Substitutions in a minibinder against ZapA

An arginine stands out at the binding site on ZapA, a cell division protein from Nitrosomonadales, offering both a charge and a long hydrocarbon stem beside the oily face of a helix. A loop completes the site. The structures and binding outcomes described here all came from computer prediction, with nothing measured at the bench.

Target sequence: MPVTIDMKGIELIPTPKIKLANIEDCRREMARVYRDARTARIDSQDASRFVYILSQIGKMIELSDIEKRLELLERQNNDQY

Starting minibinder, 91 residues: SLKKLFEKFKKSGMSSRDGMVDFYKALQKEAGEEDEEETEEARENLDKMSDEDFKKFVNTFVYIMDALLDAGRATAKIAASILLIPAKAFA

A model of the two together, with the target as the first chain:
Amino acid sequence: MPVTIDMKGIELIPTPKIKLANIEDCRREMARVYRDARTARIDSQDASRFVYILSQIGKMIELSDIEKRLELLERQNNDQY
Amino acid sequence: SLKKLFEKFKKSGMSSRDGMVDFYKALQKEAGEEDEEETEEARENLDKMSDEDFKKFVNTFVYIMDALLDAGRATAKIAASILLIPAKAFA
Repeated sequence: MPVTIDMKGIELIPTPKIKLANIEDCRREMARVYRDARTARIDSQDASRFVYILSQIGKMIELSDIEKRLELLERQNNDQY
Repeated sequence: SLKKLFEKFKKSGMSSRDGMVDFYKALQKEAGEEDEEETEEARENLDKMSDEDFKKFVNTFVYIMDALLDAGRATAKIAASILLIPAKAFA
């Protein structure tokens, strides 16, 4: 078989589902990445990349939640009229 | 919808740097934030990656997108940020 990478050729390895619904989930996943790097289950450079990515995701989720809370407060003020 | 856009991307776009850029442009359009300078930045970062790092990036991106979609947290803006920022880290 030719070695090509396409949508069908990139095998998504079945892994335990992770939750990334909030910043605490992101922190939990970062701790897992750190432990995997310490036990040589993943490469240190890859672990640094994953932690960086997870930290940025956590910040974006938190900002999105803050924005939604502000919008709700603004609507509550309007609805009082 | 973002989920449909991502599924289309998985079928046709994720195996090449050009496919990732096309997906990034589609994300910008879905977010209402088309930005030619950011698109060019994304292309430059993807082009800097070795083929090995590109494969790692794509696998990481897909894995995270699936998790965010399952959690109901994925937006086009977050997906674009996941593409742009991690591409710098892998470049």

The binder met the target mainly through its fourth and fifth helices. Each trial was compared with the baseline, the best design up to that point. Substitutions always refer to the binder.

Trial 1 was Pro86Ala, in the fifth helix, where the proline rested on the target's Ile53. This was predicted to boost binding greatly, and it became the baseline. Alanine kept that contact, while elsewhere binder Phe54, Asn59 and Tyr63 gained contacts with the target's N-terminal stretch. Proline cannot donate a backbone hydrogen bond, so removing it probably let the helix settle better.

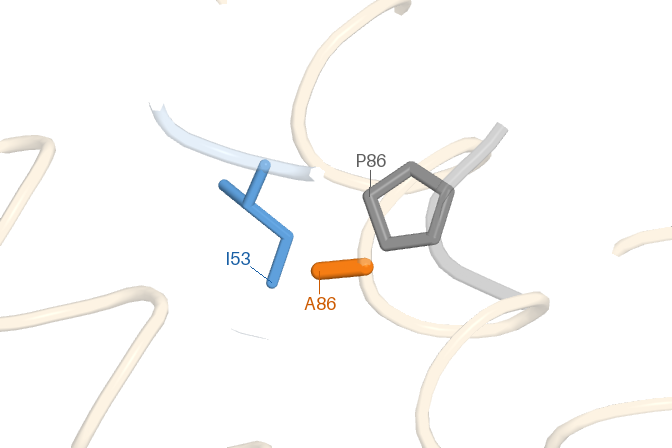
Pro86Ala beside target Ile53, with the old side chain gray, the new one orange and target residues blue. These views use one predicted model apiece and draw its polar contacts as dashes; the text follows the consensus of the predictions, so the two can differ.

Trial 2 paired Lys56Arg with Asn59Gly in the fourth helix. The lysine formed a salt bridge with target Asp46, and the asparagine touched target Leu12 and hydrogen-bonded to the backbone on either side. The pair was predicted to diminish binding and was dropped. Arginine kept the bridge, but glycine held nothing steadily and the binder shifted. Losing the asparagine's bonds was a plausible cause, though it was not tested alone.

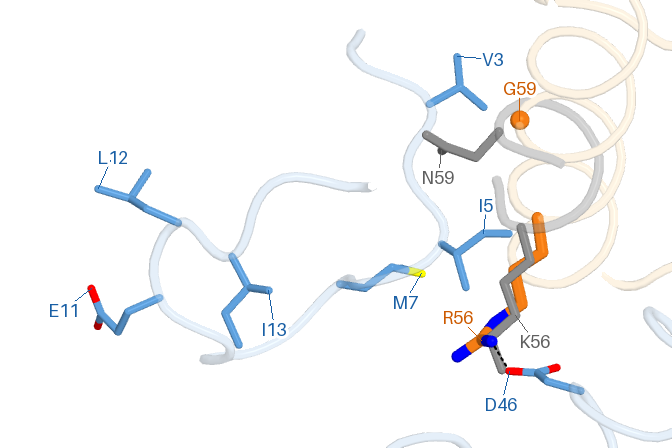
Lys56Arg and Asn59Gly with target Glu11, Leu12, Ile13 and Asp46.

Trial 3 combined Ala71Asn and Ala89Arg. Ala71 touched Ala21 in the target's loop, while Ala89 lay against target Arg49 and Ile53, with a backbone hydrogen bond to the former. A boost in binding was predicted, and both joined the baseline. Asparagine spread across target Lys19, Leu20 and Ala21, and arginine kept the backbone bond while leaning on target Tyr52. Either longer side chain may have helped by covering more surface.

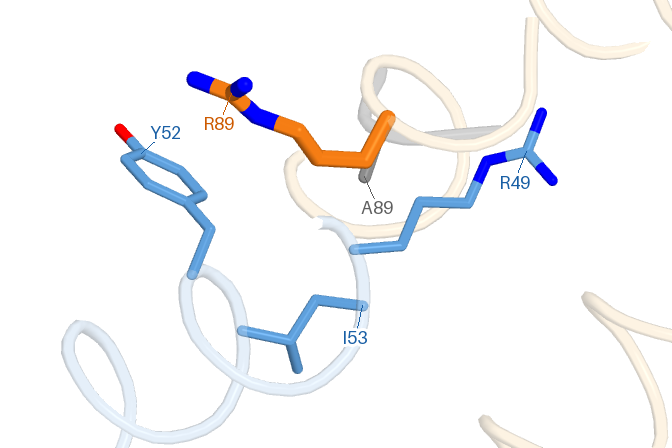
Ala89Arg with target Arg49, Tyr52 and Ile53.

In trial 4, Leu68Gln replaced a leucine that grazed target Leu20, Ile57 and Ile61, and Phe90Leu replaced a ring lying on target Arg49. Predicted binding was sharply diminished, so neither stayed. Glutamine only brushed Leu20 and Ile61, while the new leucine reached Arg49 and Ile53. A polar amide among oily residues could have been costly, as could losing the flat ring.

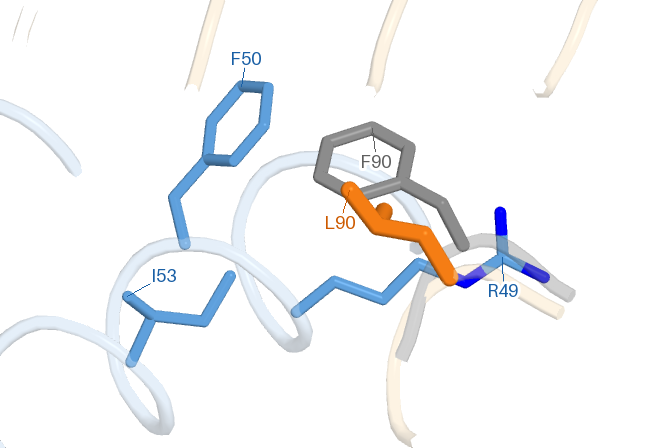
Phe90Leu with target Arg49, Phe50 and Ile53.

Trial 5 tested Ile78Met, at a fifth-helix residue that just skimmed target Met60. Binding was predicted to stay about level, and the baseline stood. Methionine settled against target Met60 and Ile61, but extra contact at this edge apparently added little.

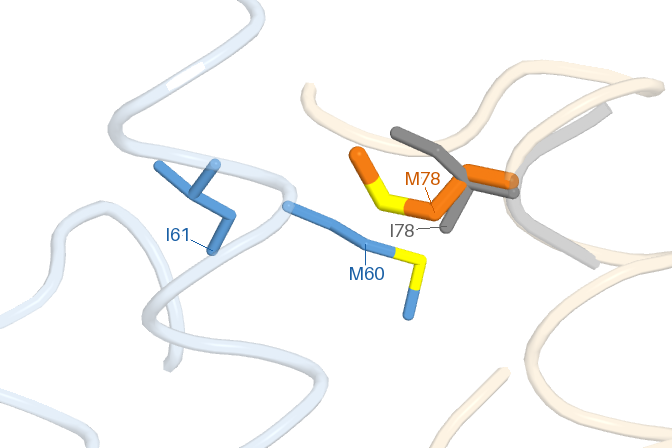
Ile78Met with target Met60 and Ile61.

Trial 6 made Asp51Thr, at a position with no lasting target contact, and Arg89Met, where the arginine lay on target Tyr52. The prediction was essentially unchanged, and the pair was set aside. Threonine also stayed clear of the target. Methionine kept the backbone bond and touched target Arg49, Tyr52 and Ile53, suggesting that position 89 did not need a charge.

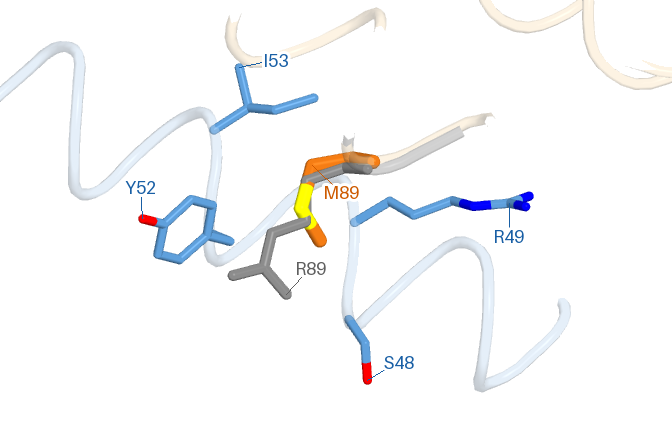
Arg89Met with target Arg49, Tyr52 and Ile53.

Trial 7 brought Lys55Glu and Asn71Ser. The lysine touched target Ile10, and the asparagine lay along target Lys19 to Ala21. With no real change in predicted binding, the baseline remained. Glutamate still touched Ile10, and serine stayed on Leu20 and Ala21 while hydrogen-bonding to the Leu20 backbone. Either small polar residue seemed to suit this loop.

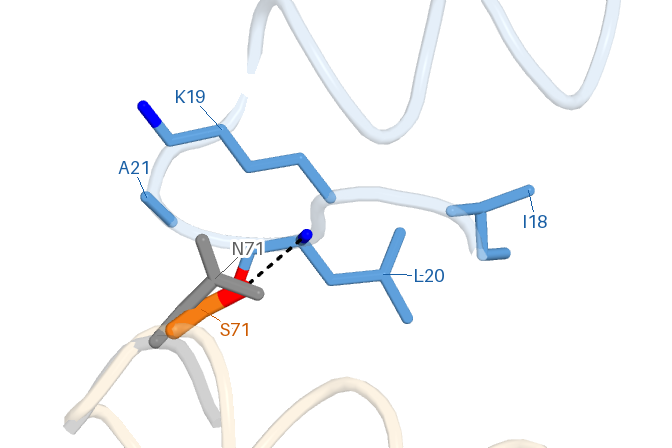
Asn71Ser with target Lys19, Leu20 and Ala21.

Trial 8 changed fourth-helix neighbors, Tyr63Glu and Ile64Tyr. Tyr63 covered target Thr15, Pro16 and Ile18 and bonded to the Pro16 backbone, whereas Ile64 touched only target Ile57. Together they were predicted to boost binding and were carried forward. Glutamate retained just Ile18, but the new tyrosine reached target Ile18, Leu20, Ile53, Leu54 and Ile57. Filling this hydrophobic patch between loop and helix likely outweighed the contacts lost with target Ile10 and Leu12, although neither substitution was isolated.

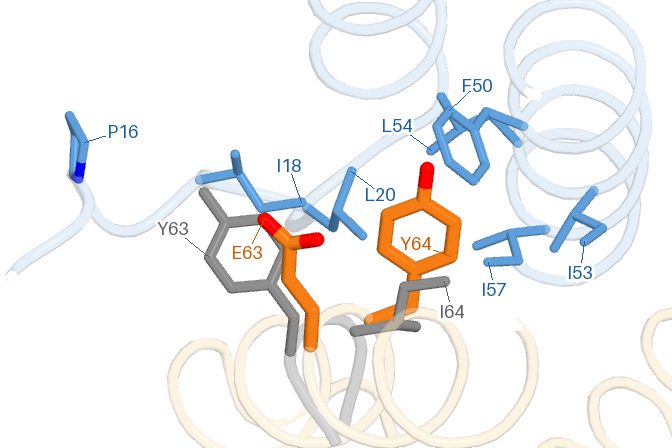
Ile64Tyr and Tyr63Glu with target Pro16, Ile18, Leu20, Ile53, Leu54 and Ile57.

Trial 9 tried Asp53Tyr with Ala86Leu. The aspartate formed a salt bridge with target Arg49, and the alanine sat on target Ile53. This was predicted to diminish binding and was not kept. Tyrosine lay against Arg49 without the charge pairing, leucine still touched Ile53, and binder Phe90 lost its backbone bond to Arg49. The missing bridge or crowding at position 86 might have been responsible.

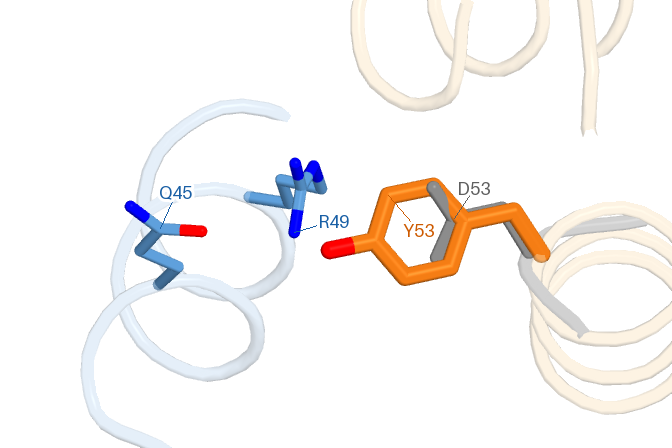
Asp53Tyr with target Gln45 and Arg49.

Trial 10 joined Arg73Ser to Phe90Glu. Arg73, in a binder loop, paired with target Asp65 and bonded to the backbone of target Ala21. Phe90 by now nestled against target Arg49, Phe50 and Ile53. Binding was predicted to diminish drastically, and the baseline held. The binder could not be placed reliably, so no new contacts could be read. Removing a salt bridge and putting a charge by an oily patch were both plausible causes.

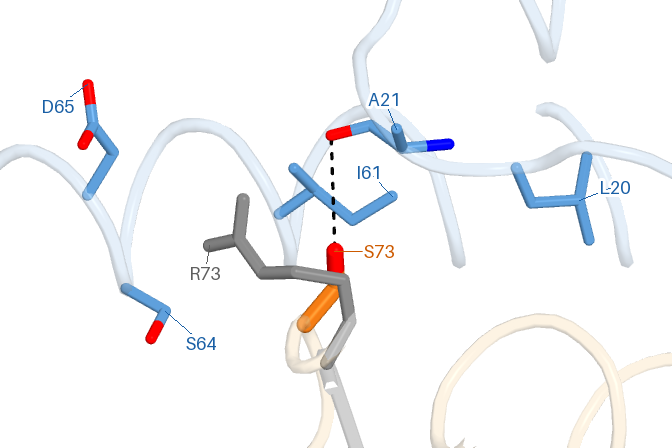
Arg73Ser with target Ala21 and Asp65.

Trial 11 returned to Asp53Tyr, this time with Ile85His. The aspartate bridged to target Arg49, and the isoleucine rested on target Tyr52 and Gln56. Diminished binding was predicted, and both were discarded. Histidine kept the same neighbors, while tyrosine again gave up the bridge and binder Phe90 again lost its backbone bond. The repeat pointed toward Asp53 mattering, without clearing either partner substitution.

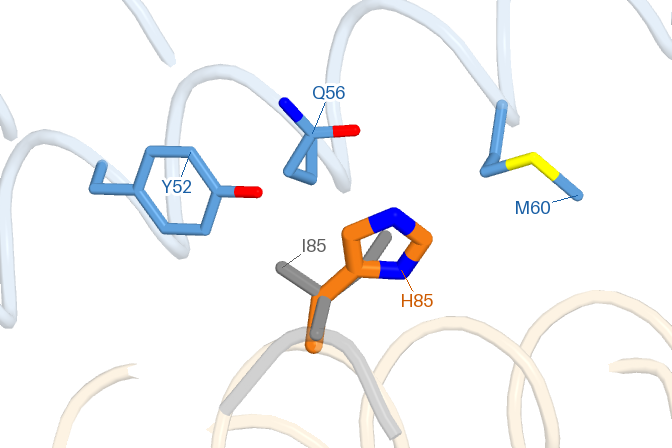
Ile85His with target Tyr52, Gln56 and Met60.

Trial 12 was Arg73Lys alone, replacing the arginine that held target Ala21 and Asp65. Predicted binding hardly moved, so arginine stayed. Lysine preserved the salt bridge and still touched Ala21 but lacked the bond to its backbone, which therefore looked dispensable.

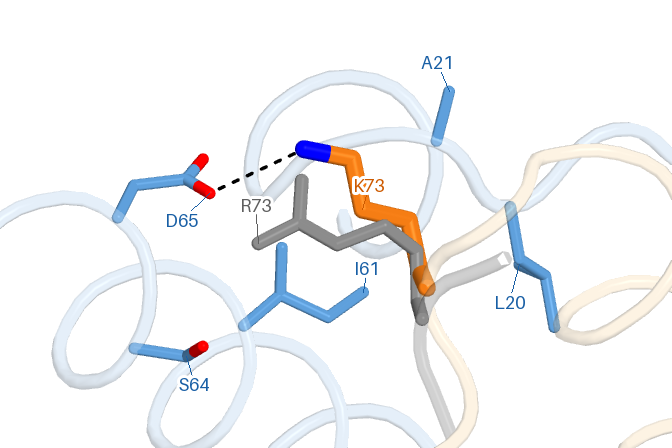
Arg73Lys with target Ala21 and Asp65.

In trial 13, Ile82Val shortened a fifth-helix side chain lying on target Ile57 and Met60. It was predicted to leave binding much the same and was not adopted. Valine kept only Ile57, implying that the reach to Met60 contributed little.

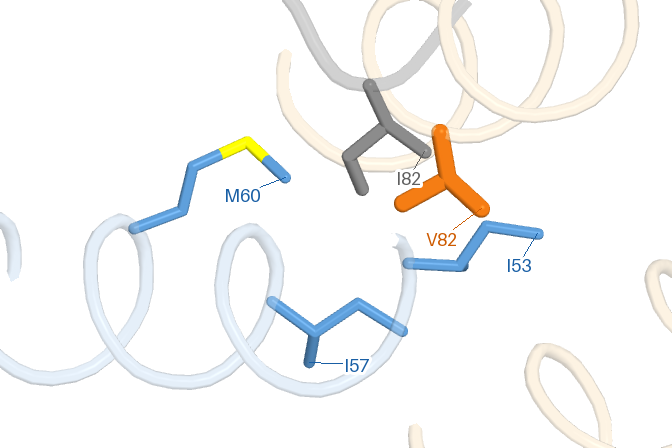
Ile82Val with target Ile57 and Met60.

Trial 14 introduced Ala67Gly and Arg89Gly. The alanine sat against target Ile18 and Leu20, and the arginine against target Tyr52. The pair was predicted to diminish binding, leaving the baseline in place. Gly67 gained a backbone bond to Leu20 and Gly89 kept the one to target Arg49, but the side-chain packing vanished. Glycine also tends to loosen helices, which may have added to the cost.

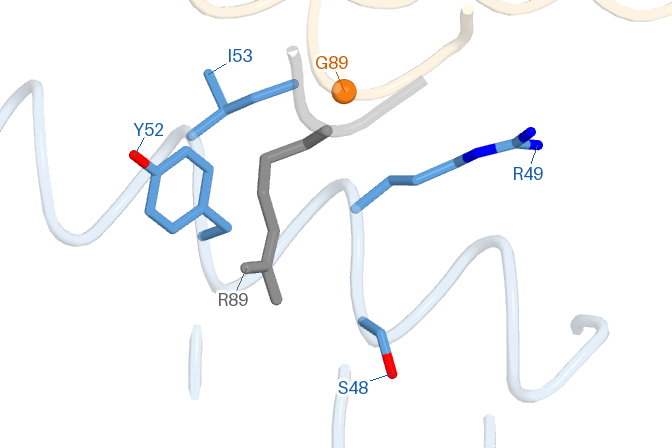
Arg89Gly with target Arg49 and Tyr52.

Trial 15 used Ser81Val, where the serine touched target Met60, and Arg89Phe, again replacing the arginine on target Tyr52. Binding was diminished in the prediction, and neither was retained. Valine still touched Met60, and phenylalanine lay on target Arg49 and Tyr52 with the backbone bond intact. These contacts did not explain the decline.

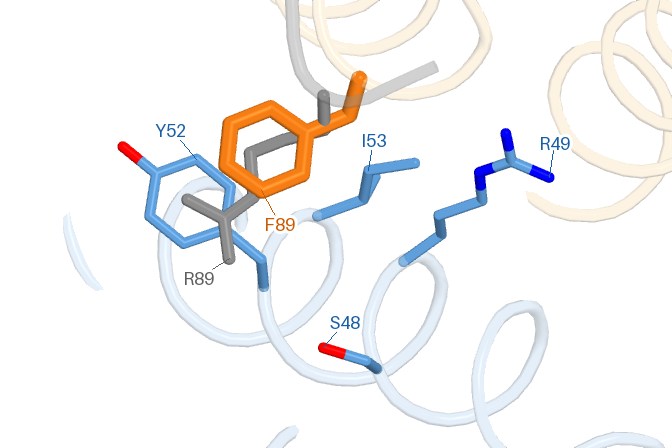
Arg89Phe with target Arg49 and Tyr52.

Trial 16 combined Tyr64Val and Ile82Tyr. Tyr64 spanned the patch between the target's loop and helix, and Ile82 lay on target Ile57 and Met60. This was predicted to diminish binding severely and was dropped. Valine reached only target Leu20 and Ile57, while the new tyrosine touched target Ile53 and Ile57, and binder Arg89 lost its backbone bond. Underfilling the patch fitted the lesson of trial 8, though bulk at position 82 could also have disturbed the fit.

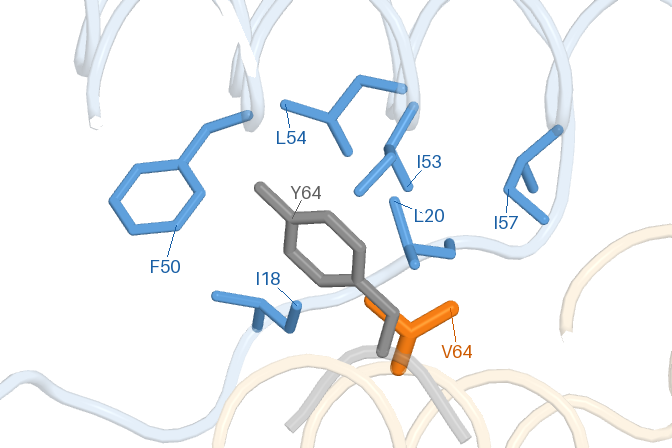
Tyr64Val with target Ile18, Leu20, Ile53, Leu54 and Ile57.

The best design overall came from trial 8 and carried Tyr63Glu, Ile64Tyr, Ala71Asn, Pro86Ala and Ala89Arg. It was predicted to bind far better than the starting design, with a confidently modelled interface.

Final sequence: SLKKLFEKFKKSGMSSRDGMVDFYKALQKEAGEEDEEETEEARENLDKMSDEDFKKFVNTFVEYMDALLDNGRATAKIAASILLIAAKRFA

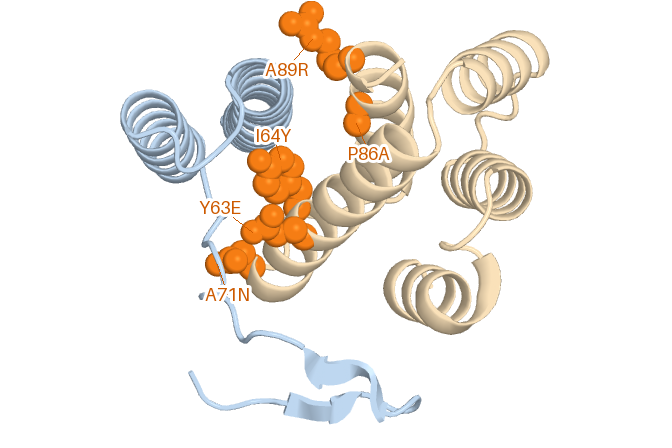
The final complex, with the target pale blue, the binder pale orange and side chains that differ from the start as orange spheres.

For this target, the predictions favored a hydrophobic center. On the binder, that meant a large aromatic at 64 between the target's loop and helix, Ala67 and Leu68 by target Leu20, isoleucine or valine at 82 on target Ile57, and Phe90 against target Arg49, Phe50 and Ile53. Alanine in place of proline at 86 was the clearest single gain.

Around that center, they favored an acid at binder position 53 for target Arg49 and arginine or lysine at 73 for target Asp65, while binder Lys56 and Asp70 paired with target Asp46 and Lys17. Asparagine or serine suited position 71, and a long, flexible arginine or methionine suited 89. The changes to avoid, all inferred from paired substitutions, were glycine at contacting helix positions, polar residues at 68 or 90, a small residue at 64, extra bulk at 82 or 86, and loss of the salt bridges at 53 or 73.